The target is a DUF5615 domain-containing protein from Cyanophyceae.

Target sequence: MKLRFLIDEDCPLSLETLLKDKGHDVIHVKTSGHSGTKDPEIFIFAQKEQRIIISRDLGWSNIKNYPPNTHCGLIILRFPFEAISIEIRQALERFIDQVNLSEIIGATVIVDQNKFRIRKR

Starting nanobody sequence: EVQLLESGGGEVQPGGSLRLSCAASGFTDNGPPMSWYRQAPGKQREWVSHILLTGLSNYAESVKGRFTISRDNAKNTLYLQMSSLRAEDTAVYYCARFDFRGDLPFLVWGQGTLVTVKP

Modelled complex:
Amino acid sequence: MKLRFLIDEDCPLSLETLLKDKGHDVIHVKTSGHSGTKDPEIFIFAQKEQRIIISRDLGWSNIKNYPPNTHCGLIILRFPFEAISIEIRQALERFIDQVNLSEIIGATVIVDQNKFRIRKR
Amino acid sequence: EVQLLESGGGEVQPGGSLRLSCAASGFTDNGPPMSWYRQAPGKQREWVSHILLTGLSNYAESVKGRFTISRDNAKNTLYLQMSSLRAEDTAVYYCARFDFRGDLPFLVWGQGTLVTVKP
């Protein structure tokens, strides 16, 4: 199954390569003057392009603002600021390899070092 | 102005079928997913199904295999074909999608259509 992703600027660039190598359609947000990773424009762009957002910003986990099943999917990478990119990449890789990909669509997913949680309600 | 208008609800016997429609008007794009939700008396609103512009769809476990979501992108209309209906499917059914008014996302709901499955 091929998915479409939008990787927020607060994520390592290596996540784009990881997901492309697994056969997905992936873009990484690039902005010369970005302010705030939960910009309404990022959300709007993702919905217009049927992309799952990957971000480190926990603001995306607010289900009152982003109710599950109304959007194309949100993956929040919950890591401390000092986490290095390889740790984050390995955690995302384990999640993608273990999950039924169709369960990501419309879901709010939280991924940390050792586990993940999928909310669809 | 943007509007979602559900129709097709009614009374039906157990095991029966109904087809719900949701007409969307005033939206400037078709990109967001469209969803069906339902709310039974005294219960919280629950998700039923959604469909992306690409046709990719998912269902709540309670309706999988009995309900089919579809959309006609040229007519901006969302459908829910319901079969093998049960008393537990009695609810007001709503459609929902985002609107991007003034570059801000707002979730838009229809007014709902009532489905009653009679014993």
């Amino acid at each position: 199954m091929k998915l479409r992703f939008l990787i927020d600027e607060d994520c390592p660039l290596s996540l784009e390569t990881l997901l492309k190598d697994k056969g997905h359609d992936v873009i990484h947000v690039k902005t010369s003057g970005h302010s705030g990773t939960k910009d309404p424009e990022i959300f709007i762009f993702a919905q217009k392009e049927q992309r799952i957002i990957i971000s480190r910003d926990l603001g995306w986990s607010n289900i009152k603002n982003y109710p599950p099943n109304t959007h194309c999917g949100l993956i929040i990478l919950r890591f401390p600021f000092e986490a290095i990119s390889i740790e984050i990449r390995q955690a995302l890789e384990r999640f993608i390899d273990q999950v039924n990909l169709s369960e990501i669509i419309g879901a709010t997913v939280i991924v940390d070092q050792n586990k993940f949680r999928i909310r669809k309600r | 102005e943007v509007q979602l208008l559900e129709s097709g609800g009614g009374e039906v016997q157990p095991g029966g079928s109904l087809r719900l429609s949701c007409a969307a008007s005033g939206f400037t794009d078709n990109g967001p997913p469209m969803s069906w939700y339902r709310q039974a008396p005294g219960k919280q609103r629950e998700w039923v199904s959604h469909i992306l512009l690409t046709g990719l769809s998912n269902y709540a476990e309670s309706v999988k295999g009995r309900f089919t979501i579809s959309r006609d992108n040229a007519k901006n209309t969302l459908y829910l074909q319901m079969s093998s209906l049960r008393a537990e499917d009695t609810a007001v059914y709503y459609c929902a999608r985002f609107d991007f008014r003034g570059d801000l996302p707002f979730l838009v709901w229809g007014q709902g259509t009532l489905v009653t499955v009679k014993p």

All structures and binding outcomes here are computed predictions, with no experiment behind them.

Q: Is changing the binder's Gly31 to Leu and Phe100 to Leu predicted to strengthen or weaken binding?

A: It is predicted to weaken it, so the starting design remains the baseline. In CDR1, Leu31 keeps glycine's backbone hydrogen bond to target Gln50 and leans on target Lys48, which binder Asp29 stops touching. In CDR3, Leu100 meets target Ile44, Gln47 and Lys48, as phenylalanine does. The smaller side chain may cover this helix less well, but either substitution could be responsible.

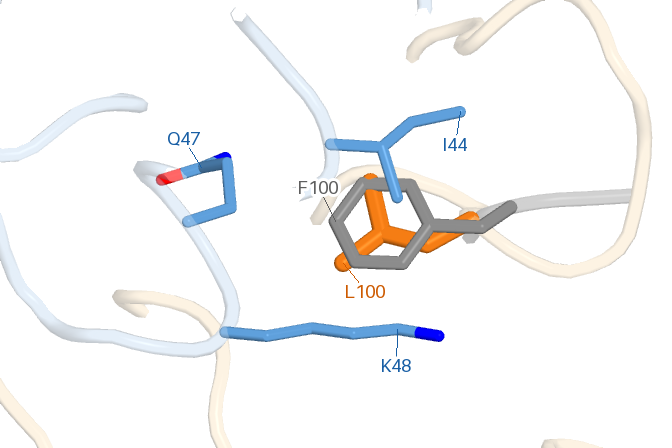
Phe100 to Leu, with the old side chain gray, the new one orange and target Ile44, Gln47 and Lys48 blue. Throughout, dashed lines are the polar contacts of just the one model drawn; the text follows the consensus of the predictions, so the two can differ.

Q: What's the predicted verdict on Asp29 to Tyr with Pro33 to His?

A: Very unfavorable, with much weaker binding expected. In the baseline's CDR1, Asp29 rests against target Lys48 and Pro33 fits against the target loop at Thr70, His71 and Cys72. With bulky rings at both positions, the binder cannot be placed reliably.

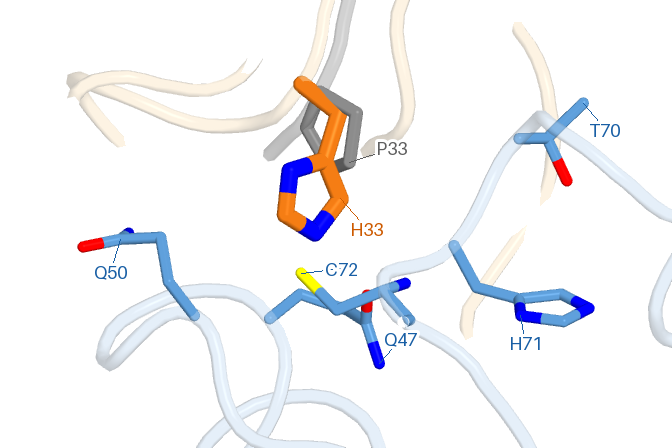
Pro33 to His, laid onto the baseline pose near target Thr70, His71 and Cys72.

Q: Is Asp29 to Tyr with Pro33 to Met an upgrade over the baseline?

A: No, it's a large predicted downgrade. Flexible methionine does not rescue the pair, and again no dependable binding position emerges. Both candidates carry Tyr29 and lack the proline, so they cannot separate those effects.

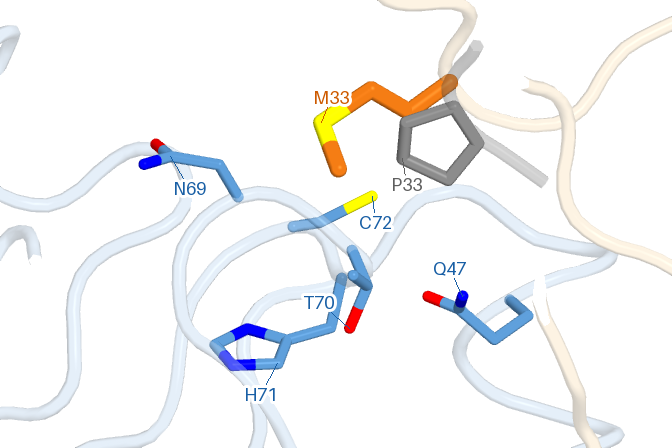
Pro33 to Met beside target Thr70, His71 and Cys72.

Q: Would skipping Asp29 to Phe mean missing a better predicted binder?

A: No, predicted binding declines sharply. This substitution alone leaves the binder's placement uncertain. It removes a negative charge beside the target's positive Lys48 and adds a large nonpolar ring, and either change could be the trouble.

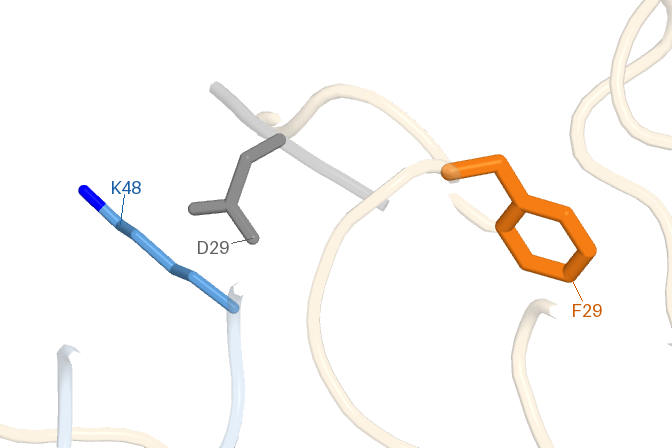
Asp29 to Phe, laid onto the baseline pose beside target Lys48.

Q: Is predicted binding lower or higher after Leu53 to Tyr and Leu104 to Glu?

A: Lower. Leu53 in CDR2 lies against target Gln50 and Leu104 in CDR3 against target Pro40, whereas their replacements only graze those partners. Binder His50 also loses its hydrogen bond to the backbone of target Asn69. Binder Asn58 gains one to the backbone of target Ser102, and binder Phe100 reaches target Phe43, but these apparently do not compensate.

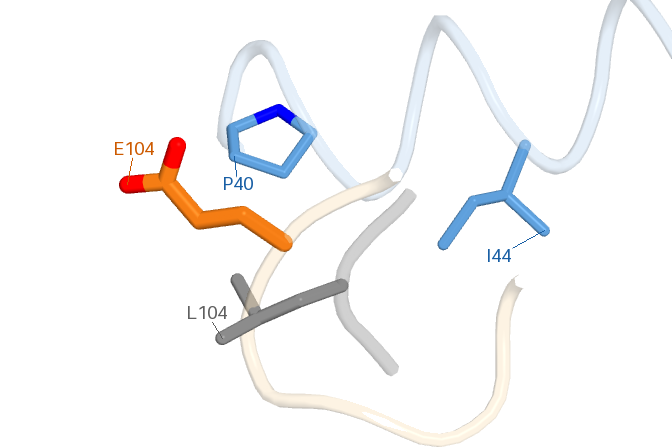
Leu104 to Glu near target Pro40 and Ile44.

Q: Does Leu53 to His leave predicted binding unchanged?

A: No, it goes down steeply. Leucine's contact with target Gln50 gives way to a complex too uncertain to interpret. Together with the tyrosine candidate, this suggests that the position suits an aliphatic side chain better than a polar ring.

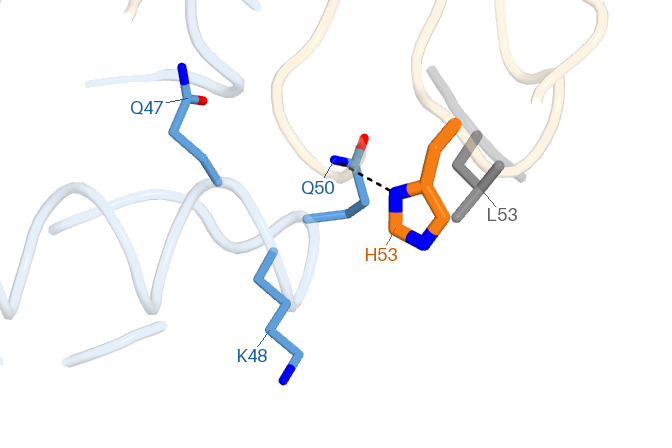
Leu53 to His near target Gln47, Lys48 and Gln50.

Q: Is Pro33 to Glu predicted to strengthen or weaken binding?

A: It is predicted to weaken it greatly. The binder finds no convincing position even with Asp29 intact. Proline's compact ring may both fit against target Thr70, His71 and Cys72 and hold CDR1 in shape, jobs ill suited to a flexible, charged glutamate.

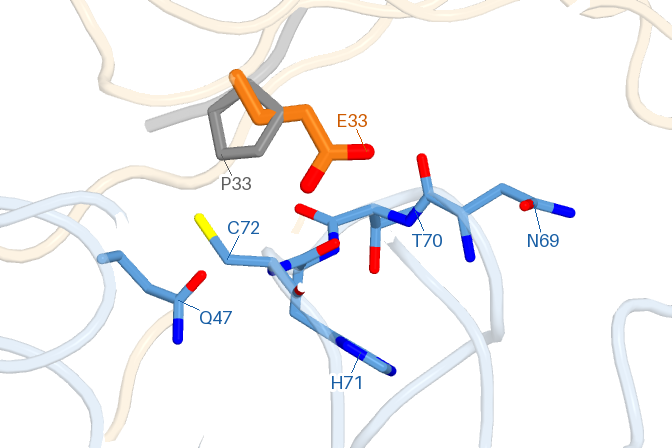
Pro33 to Glu, laid onto the baseline pose by target Thr70, His71 and Cys72.

Q: What's the predicted verdict on Pro32 to Arg with Asn58 to Gln?

A: Strongly unfavorable. In the baseline, Pro32 in CDR1 only brushes target Gln47, and Asn58 in CDR2 only brushes target Ser102 and Ile105. The candidate has no trustworthy placement, and such light contacts do not explain so large a loss.

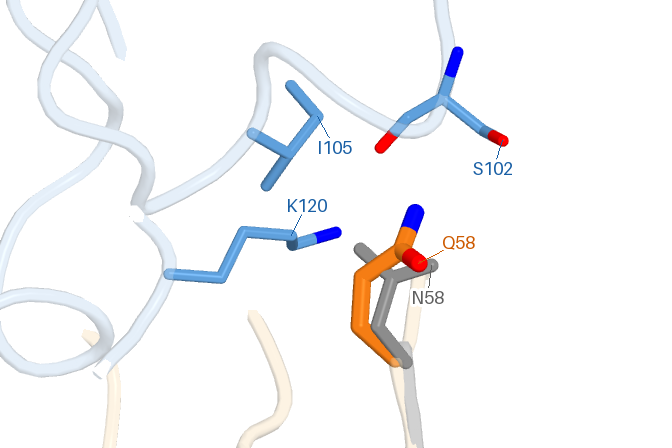
Asn58 to Gln, laid onto the baseline pose near target Ser102, Ile105 and Lys120.

Q: Is Asn58 to Leu an upgrade over the baseline?

A: No, it's a severe predicted downgrade. Leucine might seem a natural neighbor for target Ile105, yet the complex becomes unreliable. It resembles asparagine in size but lacks the amide, so hydrogen bonding may matter here, although the baseline's faint contacts do not establish that.

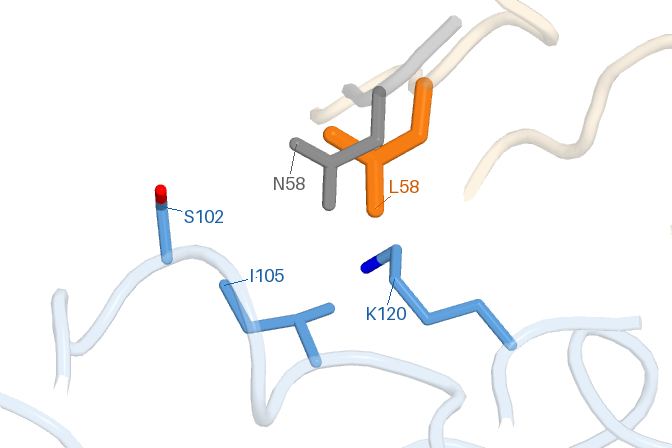
Asn58 to Leu near target Ser102, Ile105 and Lys120.

Q: Would leaving out Phe98 to Leu mean missing a better predicted binder?

A: Yes, it is predicted to bind better, and it becomes the baseline. Leu98 in CDR3 keeps the ring's contacts with target Phe43 and Thr70. Nearby, binder Phe100 gains target Phe43 and gives up Lys48, while binder Leu104 and Pro105 leave target Pro40. The smaller hydrophobic side chain may let CDR3 settle more comfortably around Phe43.

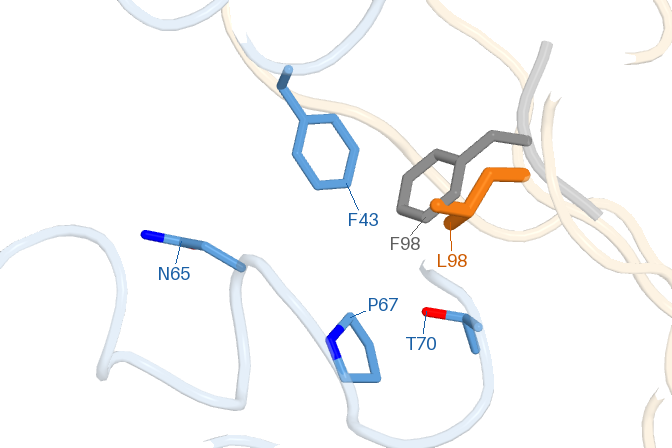
Phe98 to Leu among target Phe43, Asn65, Pro67 and Thr70.

Q: With Leu98 in place, is predicted binding lower or higher after Pro33 to Thr?

A: Much lower. Proline still sits against target Thr70, His71 and Cys72 in the baseline, while threonine yields no credible arrangement. Since threonine is small and uncharged, bulk or charge alone seems unlikely to explain this position's sensitivity.

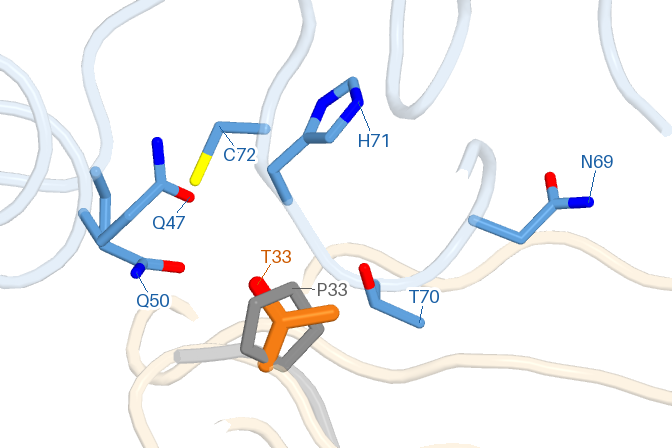
Pro33 to Thr beside target Thr70, His71 and Cys72.

Q: Does Pro33 to Leu leave predicted binding unchanged?

A: No, it falls a long way. Leucine offers the same target loop a nonpolar surface, yet the binder's position is again unresolved. That points to proline's particular shape or its restraint of the backbone.

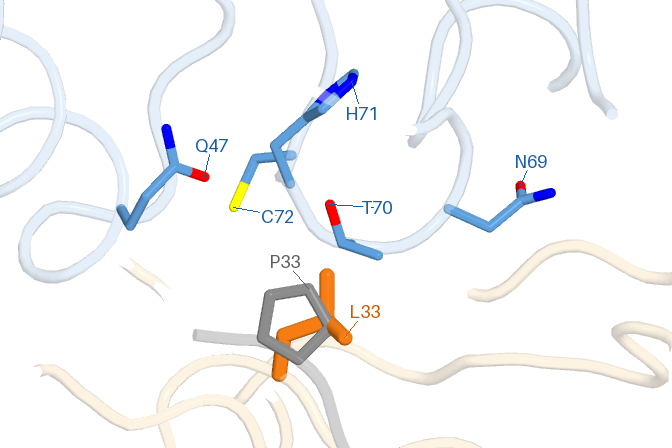
Pro33 to Leu beside target Thr70, His71 and Cys72.

Q: Is Leu104 to Phe with Leu107 to Pro predicted to strengthen or weaken binding?

A: It is predicted to weaken it drastically. These CDR3 leucines touch target Asn65 and Thr70, respectively, in the baseline, and the candidate gives no reliable contacts to compare. Proline might distort the base of the loop, or phenylalanine might crowd its surroundings.

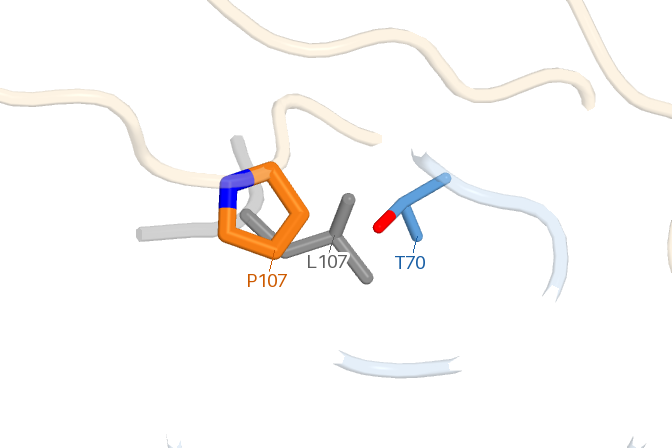
Leu107 to Pro next to target Thr70.

Q: What's the predicted verdict on Leu98 to Met?

A: Very unfavorable, with far weaker binding expected. Methionine still reaches target Phe43 but loses Thr70, and binder Pro105 trades target Phe43 for Asn65. Binder Phe100 picks up target Pro40 without making up the loss. Phenylalanine and leucine at position 98 both bridge Phe43 and Thr70, so spanning the target's helix and loop appears important.

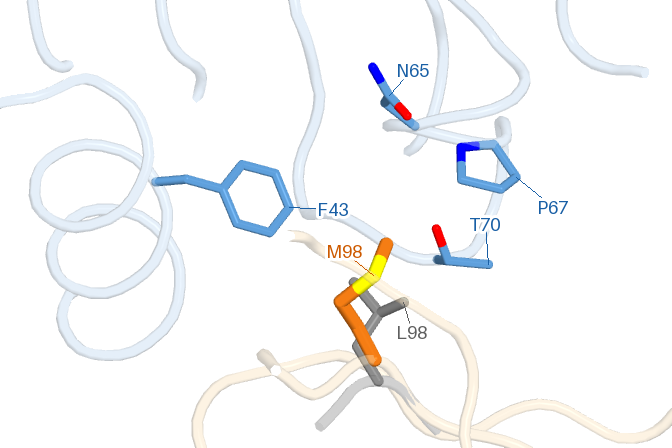
Leu98 to Met among target Phe43, Asn65, Pro67 and Thr70.

Q: Is Gly31 to Ala an upgrade over the baseline?

A: No, it's a major predicted downgrade. Alanine touches target Gln47 and Lys48, but the backbone hydrogen bond to target Gln50 disappears, and binder Leu56 parts from target Met1. Those losses may outweigh the new packing. The earlier Leu31 candidate keeps that bond, so size alone is not the explanation.

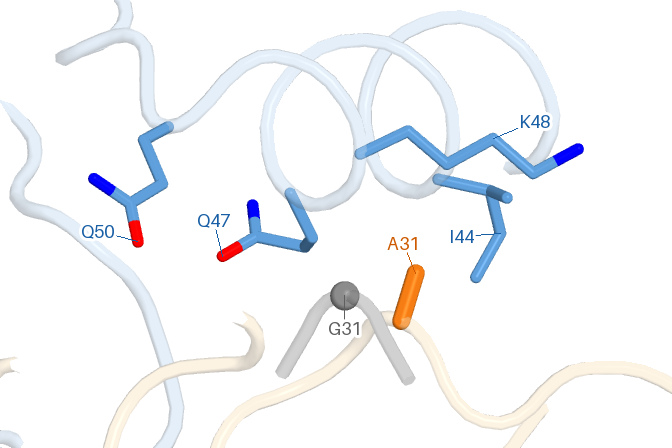
Gly31 to Ala near target Gln47, Lys48 and Gln50.

Q: Would passing over Asp29 to Phe with Asp103 to Asn mean missing a better predicted binder?

A: No, predicted binding drops heavily. In the baseline, Asp29 just skims target Lys48 and Asp103 in CDR3 rests on target Pro40, while the candidate cannot be positioned with confidence. Phe29 is damaging by itself in the starting design, so this says little about Asn103.

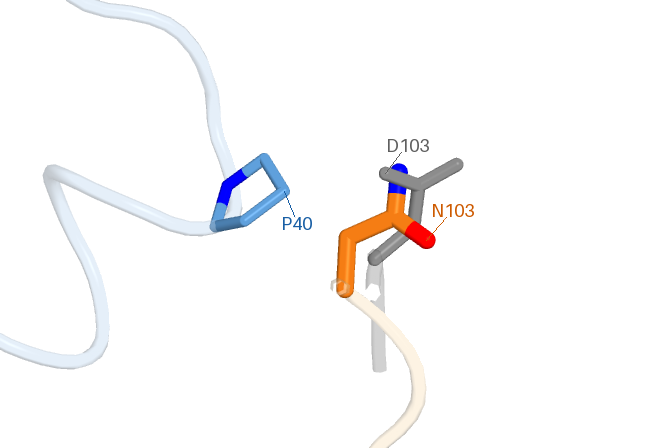
Asp103 to Asn, laid onto the baseline pose beside target Pro40.

Q: Is predicted binding lower or higher after Leu53 to Ile and Asp103 to Leu?

A: Higher, and both substitutions join Leu98 in the baseline. Ile53 stays against target Gln50, though without leucine's backbone hydrogen bond. Where aspartate meets only target Pro40, Leu103 covers Pro40, Glu41 and Ile44. Replacing a negative charge near Glu41 with a hydrophobic surface plausibly helps, but neither substitution is tested alone.

Elsewhere, target Glu103 gains a hydrogen bond from binder Asn58 and a salt bridge from the binder's framework Lys64. Binder His50, Leu52 and Thr54 lose their packing against target Asn69, Cys72 and Gln50, respectively.

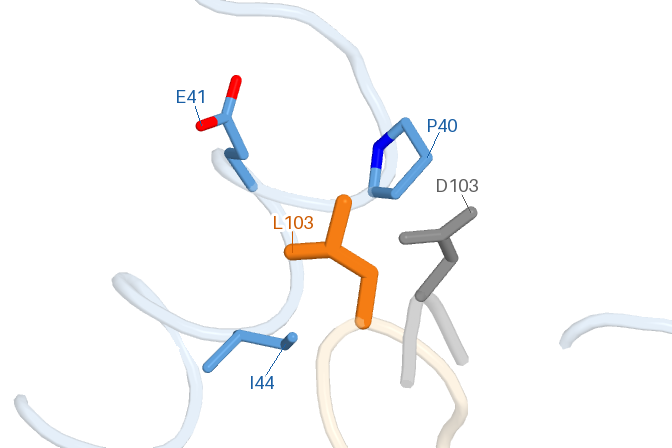
Asp103 to Leu by target Pro40, Glu41 and Ile44, with the previous binder laid onto the new pose.

Q: Does Leu103 to Asn with Leu104 to Glu leave predicted binding unchanged?

A: Yes, essentially, and the baseline stays. Asn103 keeps target Pro40 and Ile44 but lets go of Glu41, and neither side chain at binder position 104 has a lasting contact. Since a neutral polar residue serves about as well in this pair, removing the charge at binder position 103 may matter more than adding hydrophobicity.

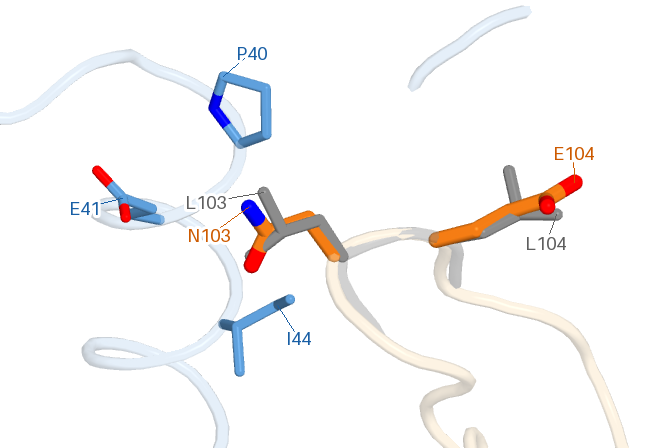
Leu103 to Asn and Leu104 to Glu near target Pro40, Glu41 and Ile44.

Q: Is Pro33 to Leu with Phe100 to Tyr predicted to strengthen or weaken binding?

A: It is predicted to weaken it severely. The baseline has Pro33 against target Thr70, His71 and Cys72, and Phe100 against target Phe43, Ile44 and Gln47. The candidate has no well-defined placement. Leu33 alone has that effect in an earlier baseline, so tyrosine's contribution remains unknown.

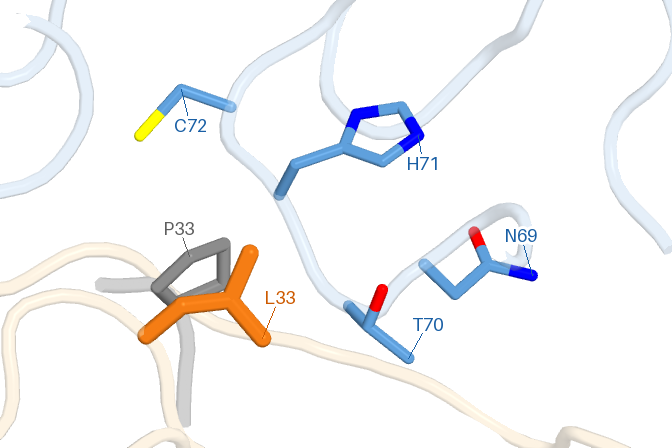
Pro33 to Leu near target Asn69, Thr70, His71 and Cys72.

Q: Which design comes out best overall?

A: The one carrying Leu53 to Ile, Phe98 to Leu and Asp103 to Leu. It is predicted to bind better than the start, with moderate confidence in its interface.

Final sequence: EVQLLESGGGEVQPGGSLRLSCAASGFTDNGPPMSWYRQAPGKQREWVSHILITGLSNYAESVKGRFTISRDNAKNTLYLQMSSLRAEDTAVYYCARLDFRGLLPFLVWGQGTLVTVKP

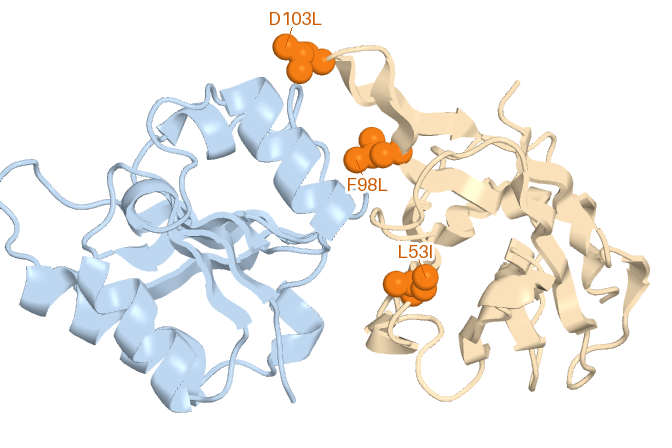
The final complex, with the target pale blue, the binder pale orange and its substituted side chains as orange spheres.

Q: What does this target want from a binder?

A: The predictions favor a largely hydrophobic CDR3 along the target helix from Pro40 to Gln47. Binder Leu98 bridges target Phe43 and Thr70, binder Phe100 and Pro105 also gather around Phe43, and an uncharged binder residue 103, leucine or probably asparagine, sits near target Glu41.

In CDR1, they favor Pro33 against the target loop from Thr70 to Cys72, glycine at 31, and Asp29 near target Lys48. In CDR2, they favor leucine or isoleucine at 53 against target Gln50, and Asn58, which joins binder Lys64 in engaging target Glu103.

They weigh against replacing the binder's Pro33 or Gly31, and against an aromatic ring at 29, histidine at 53, leucine at 58 or methionine at 98.